Interviewer: The target is the dimerisation/phosphoacceptor domain of a Chloroflexota signal transduction histidine kinase: MAEHHQAPDSHPWAELTAPQTLSLLLHELYAPVSALGDQVSRLTDETLDDGERTEIIGHMRARIDDLSRLVVLLKRYLDDYPMPD

The starting antibody Fv, numbered sequentially along each chain, is: VH: EVQLQESGPSLVKPSQTLSLTCSVTGDSIAYGAWSWIRKFPGNKLEYMGYIDLIGSTKYHPSLKSRISITRDTSKNQYYLQLNSVTTEDTATYYCARYGLDYWGQGTSVTVSS VL: DIVLTQSPATLSVTPGDSVSLSCRASQSVGILLHWYQQKSHESPRLLIKYATELESGIPSRFSGSGSGTDFTLSINSVETEDFGMYFCQQFSGGLITFGGGTKLEIK

Predicted starting complex, target first:
Amino acid sequence: MAEHHQAPDSHPWAELTAPQTLSLLLHELYAPVSALGDQVSRLTDETLDDGERTEIIGHMRARIDDLSRLVVLLKRYLDDYPMPD
Amino acid sequence: EVQLQESGPSLVKPSQTLSLTCSVTGDSIAYGAWSWIRKFPGNKLEYMGYIDLIGSTKYHPSLKSRISITRDTSKNQYYLQLNSVTTEDTATYYCARYGLDYWGQGTSVTVSS
Amino acid sequence: DIVLTQSPATLSVTPGDSVSLSCRASQSVGILLHWYQQKSHESPRLLIKYATELESGIPSRFSGSGSGTDFTLSINSVETEDFGMYFCQQFSGGLITFGGGTKLEIK
């Protein structure tokens, strides 16, 4: 079995099993994905002015940033995860 | 801002079907996953189940034979049906986004003759 | 089925007191535990995510600690608006479950 644990201690997913890590990812993914879906729908409203459109795009960038942080955390987790021999 | 609101009857007779609607604004139910929770007299919370973005559901094992969660993405609404209710189904019913960060205000349902 | 046991069932305090509420899981949930507050006639409000992370907009007098099976919600200097029910909730695997709750009431 893998003999290494996640290090450093500051990784938020340290000590999680693989199924628990997947549960965390699922919990983190639903909100930004659903928000992006709603925001795309709002952009199809042809009555939006430029200020409203810019605000929605800013919110979409924030949701993409949320997803990007999850990707970085997952990549770090996988890079440090002990692979079975 | 994400808002959820429950609607439906406040009184249901035993053996009937309880039907509730959750109306969602500020988010799209076509994505993510969407939950029903209930709170019994005595302040016990029970997670009843959810419906996800592909329409798949997962239910509490004790309810599996009587519960149905469905959705209408064109109305941005999802629904709870609970068949064959008894007085033990008397509770406040909440809809909530799967992460349980946004909840409706709750609707009180009494099952009695 | 993961059972969450909260203690005490009721905690009577005076505003200004500091308190700790316990949640114990029947098996390890890692950090996959959230804390909620529910005041009378309101819906639950998320306070603490992932055992220790304060939700945006929640006062800093609230804090969470623990991992695995033993978790604590602490309130430093309780204020009058803090009275109500507190629930822990896990999502480690299977269906989500809640603890039985702790009622925080004025002495």

How does it sit?

Designer: All structures and binding effects here are computed, not measured. The Fv lies along a helical stretch of the target. VL Leu32, Tyr50, Phe91 and Ser92 cover target residues from Leu16 to Glu28. VH Ala33, Arg97 and Tyr98 meet His27, Tyr30 and Ala31, while VH Asp27, Ser28 and Tyr31 reach Val33 through Asp38. I mark binder residues VH or VL; unmarked ones are the target's.

Interviewer: The first candidate changes VL leucine 32 to glutamate and VL tyrosine 50 to leucine. The leucine packs against Leu16, Gln20 and Leu24; the tyrosine touches Leu24 and hydrogen-bonds to Glu28. What happens to affinity?

Designer: Predicted affinity falls sharply, and no reliable pose emerges. Placing a charge against the target's leucines is plausibly costly, though either edit could contribute.

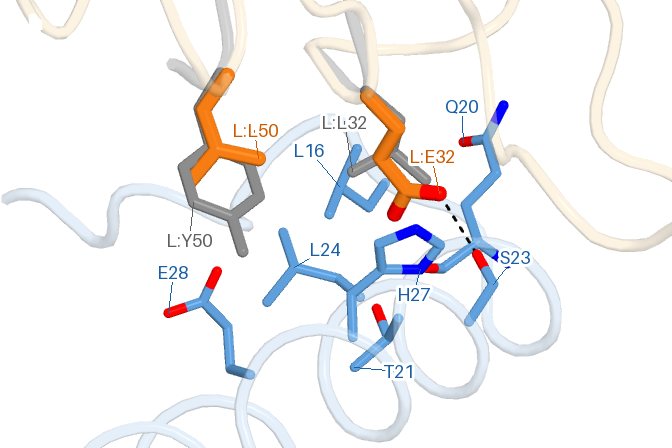
VL leucine 32 to glutamate and tyrosine 50 to leucine near Leu16, Gln20, Leu24 and Glu28, with old side chains gray, new ones orange and target residues blue. Throughout, dashed lines are the polar contacts of just the one model drawn; a bond that most other predictions lack is treated as absent in the text.

Interviewer: Next are VH serine 56 to aspartate, with no steady contact, and VL serine 92 to asparagine, where serine hydrogen-bonds to Gln20. Should I worry about binding?

Designer: No, it is predicted to improve, and this becomes the parent sequence. VL Asn92 keeps the bond, and the VL Gly93 backbone gains one to Ser23. VL Ser28 loses its backbone bond to Gln20, and VL Leu32 leaves Leu16. The longer amide may suit Gln20, but VH Asp56, though still without steady contact, could share the credit.

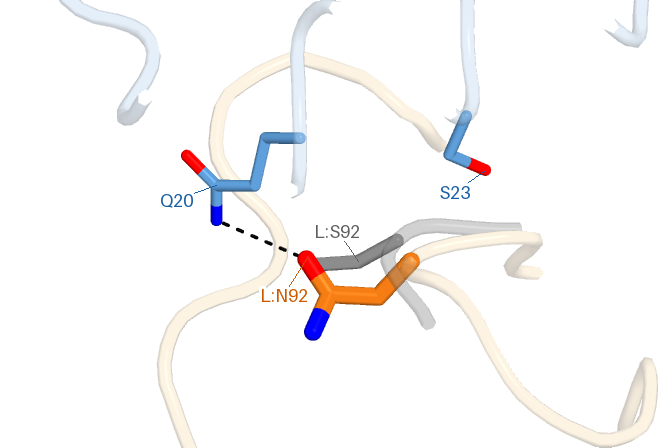
VL serine 92 to asparagine, with Gln20 and Ser23.

Interviewer: VH Tyr31 rests on Val33, Ser34 and Gly37, while VH Asp52 grazes Tyr30. How would tyrosine 31 to proline with aspartate 52 to phenylalanine fare?

Designer: Likely worse than the parent sequence. The proline retains Val33 and Gly37 and bonds to Ser34 through its backbone, while the phenylalanine reaches Leu26 and Tyr30. These gains may not repay losing the tyrosine's broad ring and VL Gly93's bond to Ser23.

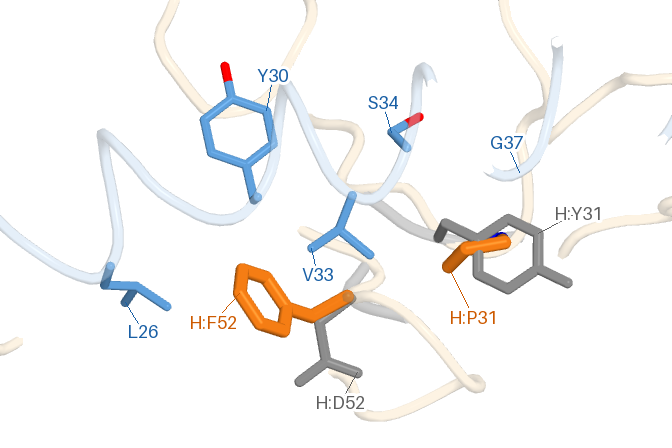
VH tyrosine 31 to proline and aspartate 52 to phenylalanine, with Leu26, Tyr30, Val33, Ser34 and Gly37.

Interviewer: Take VH aspartate 52 to leucine, beside Tyr30, and VL tyrosine 50 to asparagine, on Leu24 and Glu28. Is that a poorer binder?

Designer: Yes, a poorer one in the prediction. The leucine packs against Tyr30 and VL Phe91 picks up Leu24, but the asparagine hardly reaches Leu24 or Glu28. Both hydrophobic replacements of VH Asp52 accompany a decline, so the aspartate may matter.

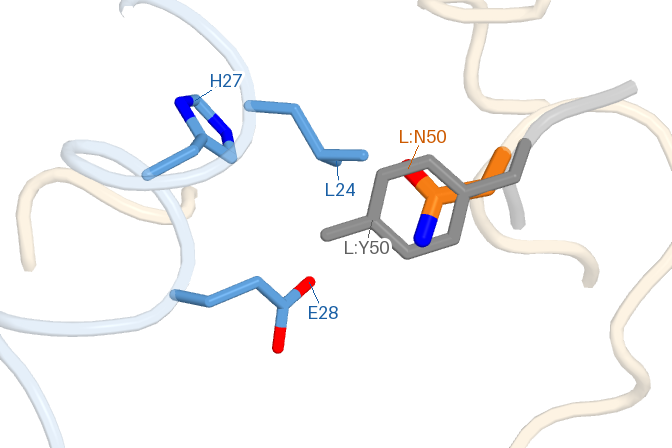
VL tyrosine 50 to asparagine, with Leu24, His27 and Glu28.

Interviewer: Evaluate VH glycine 99 to proline with VL glycine 30 to alanine. The first glycine brushes His27, the second Leu16 and Gln20.

Designer: Computed affinity decreases. The proline packs against His27, the alanine adds no firm contact, and VL Gly93 loses its bond to Ser23. Either loop may need glycine's backbone freedom.

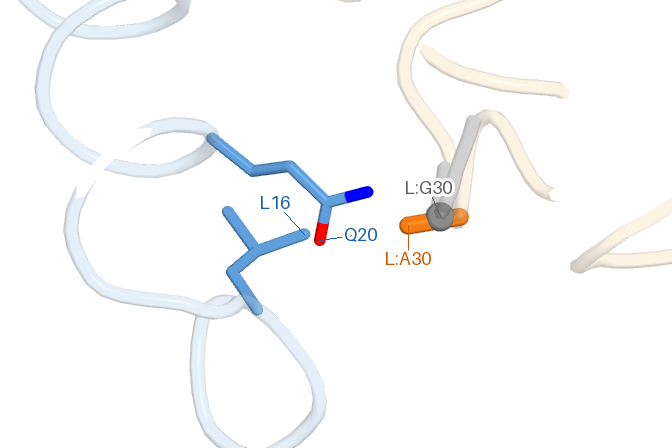
VL glycine 30 to alanine, with Leu16 and Gln20.

Interviewer: Now VH glycine 99 to phenylalanine, beside His27, and VL phenylalanine 91 to isoleucine. The original phenylalanine lies against His27, its backbone bonded to Ser23. Could these wreck binding?

Designer: Yes, binding is predicted to worsen greatly. The isoleucine keeps both contacts and VH Phe99 meets His27 and Tyr30, though VH Asp27 loses its packing on Ser34. The contacts explain little; perhaps His27 prefers a flat ring to a branched side chain.

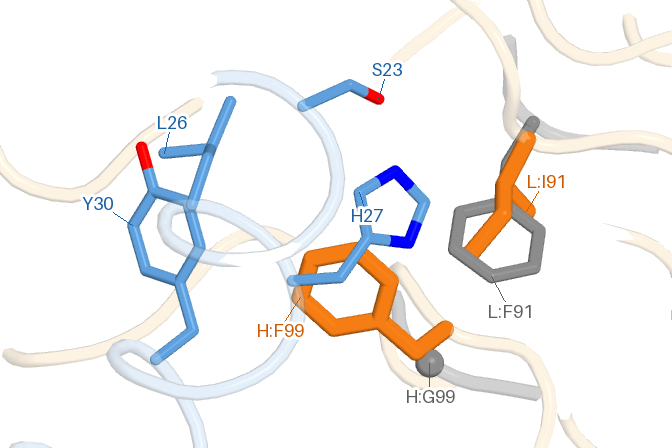
VH glycine 99 to phenylalanine and VL phenylalanine 91 to isoleucine, with Ser23, His27 and Tyr30.

Interviewer: Suppose the binder carries VL leucine 32 to phenylalanine, at Gln20 and Leu24, and VL phenylalanine 91 to asparagine, at Ser23 and His27. How does it compare?

Designer: Likely far worse, with no dependable pose. A ring may crowd the leucine's space, while a small amide probably covers His27 poorly.

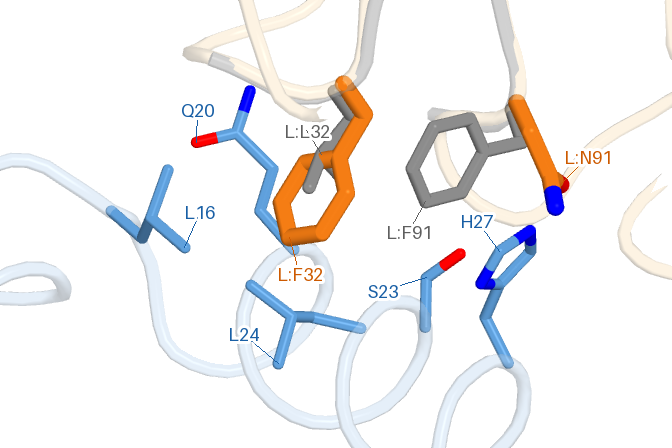
VL leucine 32 to phenylalanine and phenylalanine 91 to asparagine, overlaid on the parent sequence's pose, with Gln20, Ser23, Leu24 and His27.

Interviewer: VH Gly32 skims Tyr30 and Ser34, and VL Gly93 has its backbone bond to Ser23. Do VH glycine 32 to serine and VL glycine 93 to isoleucine weaken binding?

Designer: Yes, it is expected to be weaker. The serine gains nothing, and the isoleucine trades the bond for packing on Pro19. VH Asp27 and Ser28 also lose packing on Ser34 and Asp38, suggesting that added bulk shifts the loops.

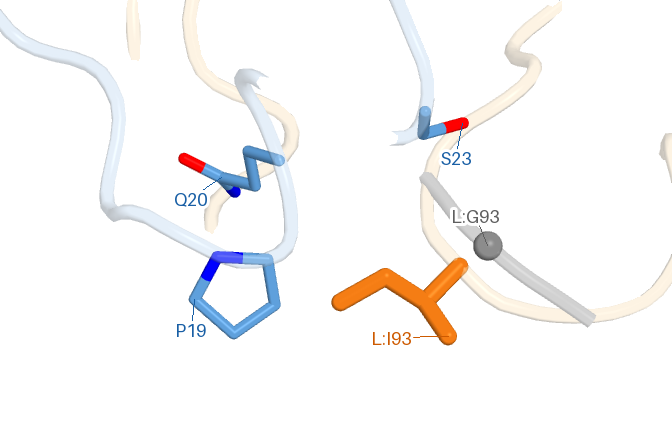
VL glycine 93 to isoleucine, with Pro19, Gln20 and Ser23.

Interviewer: Assess VH glycine 26 to asparagine, marginally touching Asp38, with VL tyrosine 50 to alanine, at Leu24 and Glu28.

Designer: There is no discernible effect on predicted affinity, and the parent sequence stays. The asparagine remains marginal, the alanine has no steady contact, and VL Phe91 picks up Leu24. The tyrosine therefore looks dispensable, so its loss alone probably doesn't explain the earlier declines.

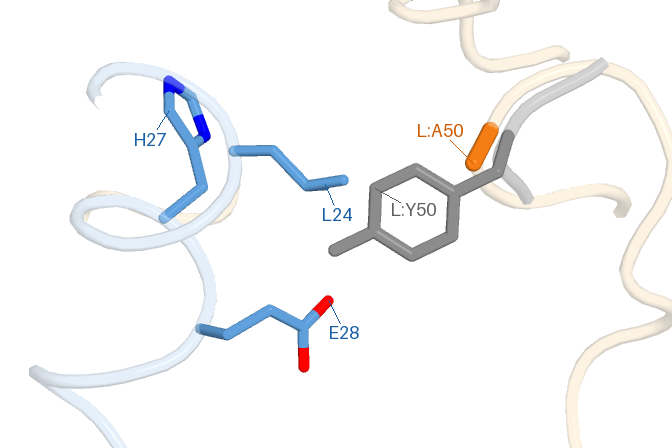
VL tyrosine 50 to alanine, with Leu24, His27 and Glu28.

Interviewer: Should I be concerned about VH tyrosine 31 to valine, over Val33, Ser34 and Gly37, plus VL histidine 34 to tyrosine, which starts without steady contact?

Designer: Yes, modelled binding is much worse, and the pose is uncertain. Valine may cover too little of the helix, or the larger VL Tyr34 may disturb neighbouring loops.

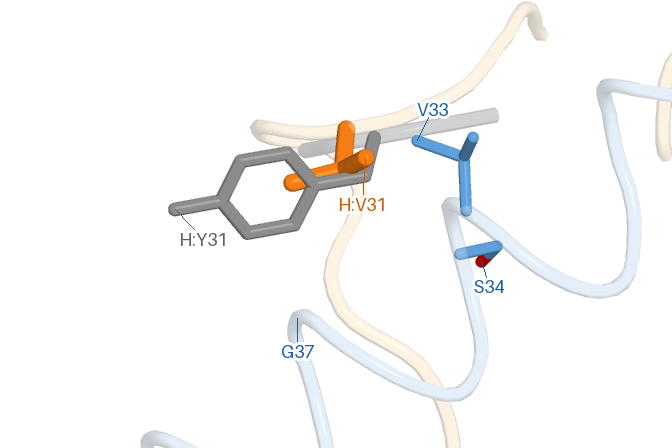
VH tyrosine 31 to valine, with Val33, Ser34 and Gly37.

Interviewer: Neither VH Ile29 nor VL Glu53 steadily touches the target. How would isoleucine 29 to valine with glutamate 53 to glutamine fare?

Designer: Likely better, and this candidate becomes the parent sequence. Neither new residue makes steady contact, so the cause is unclear. Valine might settle its loop differently, or removing a negative charge might ease repulsion from Glu28.

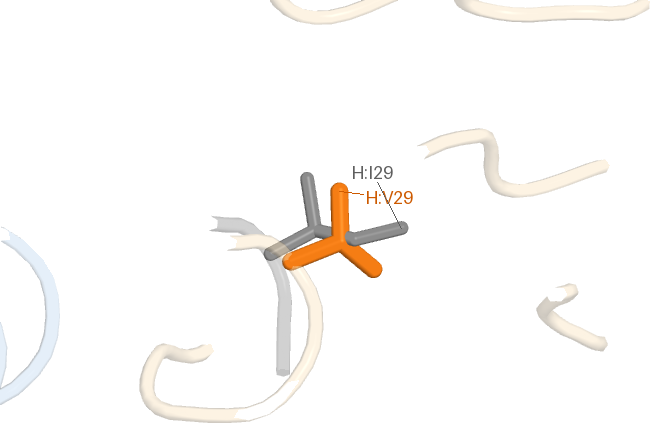
VH isoleucine 29 to valine, with no target residue close enough to draw.

Interviewer: VH Ser28 now packs against Ser34, Gly37 and Asp38, while VL Val29 grazes Gln20. Is serine 28 to glycine with valine 29 to leucine a poorer binder?

Designer: Yes, according to the prediction. The glycine only brushes Ser34 and Asp38, and the leucine stays peripheral. VL Ser28 and Asn92 gain contacts with Gln20, but apparently too little to offset the lost packing.

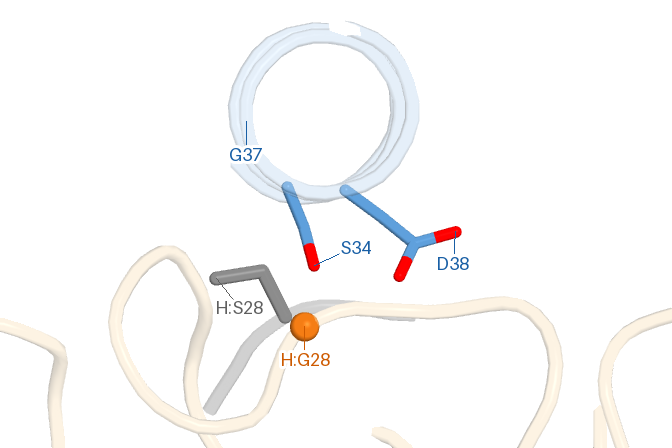
VH serine 28 to glycine, with Ser34, Gly37 and Asp38.

Interviewer: Evaluate VH alanine 33 to serine, against Tyr30, with VL phenylalanine 91 to tryptophan, at Ser23 and His27.

Designer: Predicted affinity drops steeply. The serine loses Tyr30, and although the tryptophan keeps both contacts, VL Asn92 no longer bonds to Gln20. The bigger ring may displace its loop, and a hydroxyl may suit Tyr30 less than a bare methyl.

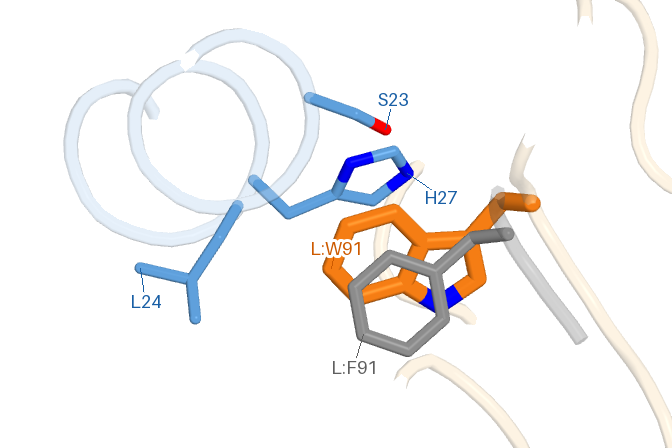
VL phenylalanine 91 to tryptophan, with Ser23, Leu24 and His27.

Interviewer: VH Asp27 hydrogen-bonds to Ser34 and the Ala35 backbone, and VL Asn92 to Gln20. Are aspartate 27 to phenylalanine and asparagine 92 to leucine cause for worry?

Designer: Yes, binding is expected to suffer. The phenylalanine packs on Ser34, Ala35 and Asp38, the leucine on Pro19 and Gln20, and neighbouring VH contacts rearrange. Neither side chain can hydrogen-bond, which probably leaves polar partners less well satisfied.

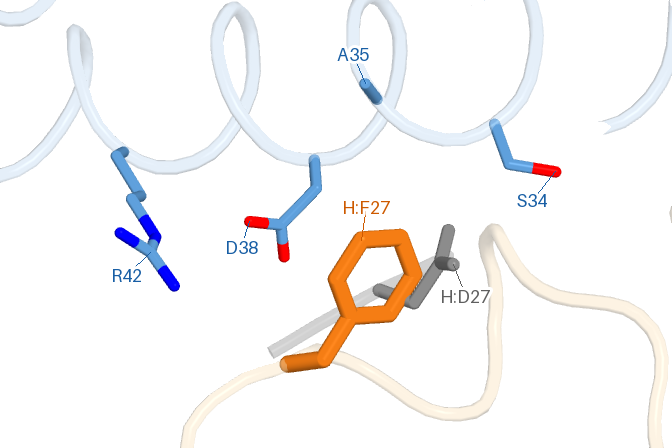
VH aspartate 27 to phenylalanine, with Ser34, Ala35, Asp38 and Arg42.

Interviewer: How would VH glycine 99 to tryptophan, beside His27, fare with VL glycine 30 to alanine, near Leu16 and Gln20?

Designer: Likely worse than the parent sequence. The tryptophan reaches Tyr30 and Ala31 but seems to displace VH Arg97 from Ala31. The alanine again adds little contact and may share the blame.

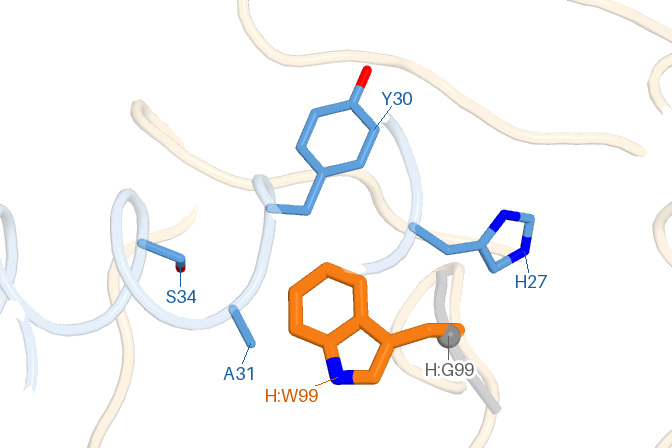
VH glycine 99 to tryptophan, with His27, Tyr30, Ala31 and Ser34.

Interviewer: Which design comes out best?

Designer: The one carrying VH isoleucine 29 to valine and serine 56 to aspartate, with VL glutamate 53 to glutamine and serine 92 to asparagine. It is predicted to bind far better than the start, with moderate confidence in its interface.

Its sequence is: VH: EVQLQESGPSLVKPSQTLSLTCSVTGDSVAYGAWSWIRKFPGNKLEYMGYIDLIGDTKYHPSLKSRISITRDTSKNQYYLQLNSVTTEDTATYYCARYGLDYWGQGTSVTVSS VL: DIVLTQSPATLSVTPGDSVSLSCRASQSVGILLHWYQQKSHESPRLLIKYATQLESGIPSRFSGSGSGTDFTLSINSVETEDFGMYFCQQFNGGLITFGGGTKLEIK

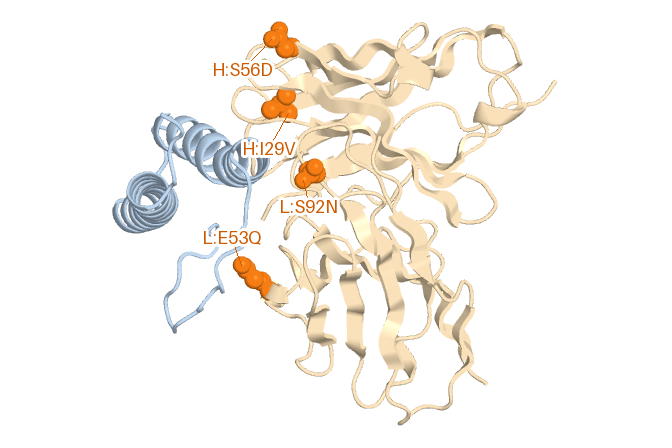
The final complex, target pale blue and binder pale orange, with side chains that differ from the start as orange spheres.

Interviewer: So what does this target want?

Designer: The predictions favor hydrogen-bonding side chains at both ends of the site: VL Asn92 for Gln20, and VH Asp27 for Ser34 and Ala35, with small VH Ser28 alongside. Between them, they favor closely fitted packing: aliphatic VL Leu32 on Leu24, aromatic VL Phe91 on His27, small VH Ala33 on Tyr30, and broad VH Tyr31 over Val33 to Gly37. VH Arg97 and Tyr98 also hold the middle but go untested, while VL Tyr50 appears replaceable by alanine.

They disfavor charge or bulk at VL 32, resizing VL 91, enlarging loop glycines such as VH Gly99, and swapping hydrogen bonds for hydrophobic contact. Because every edit comes paired, these single-position preferences remain inferences.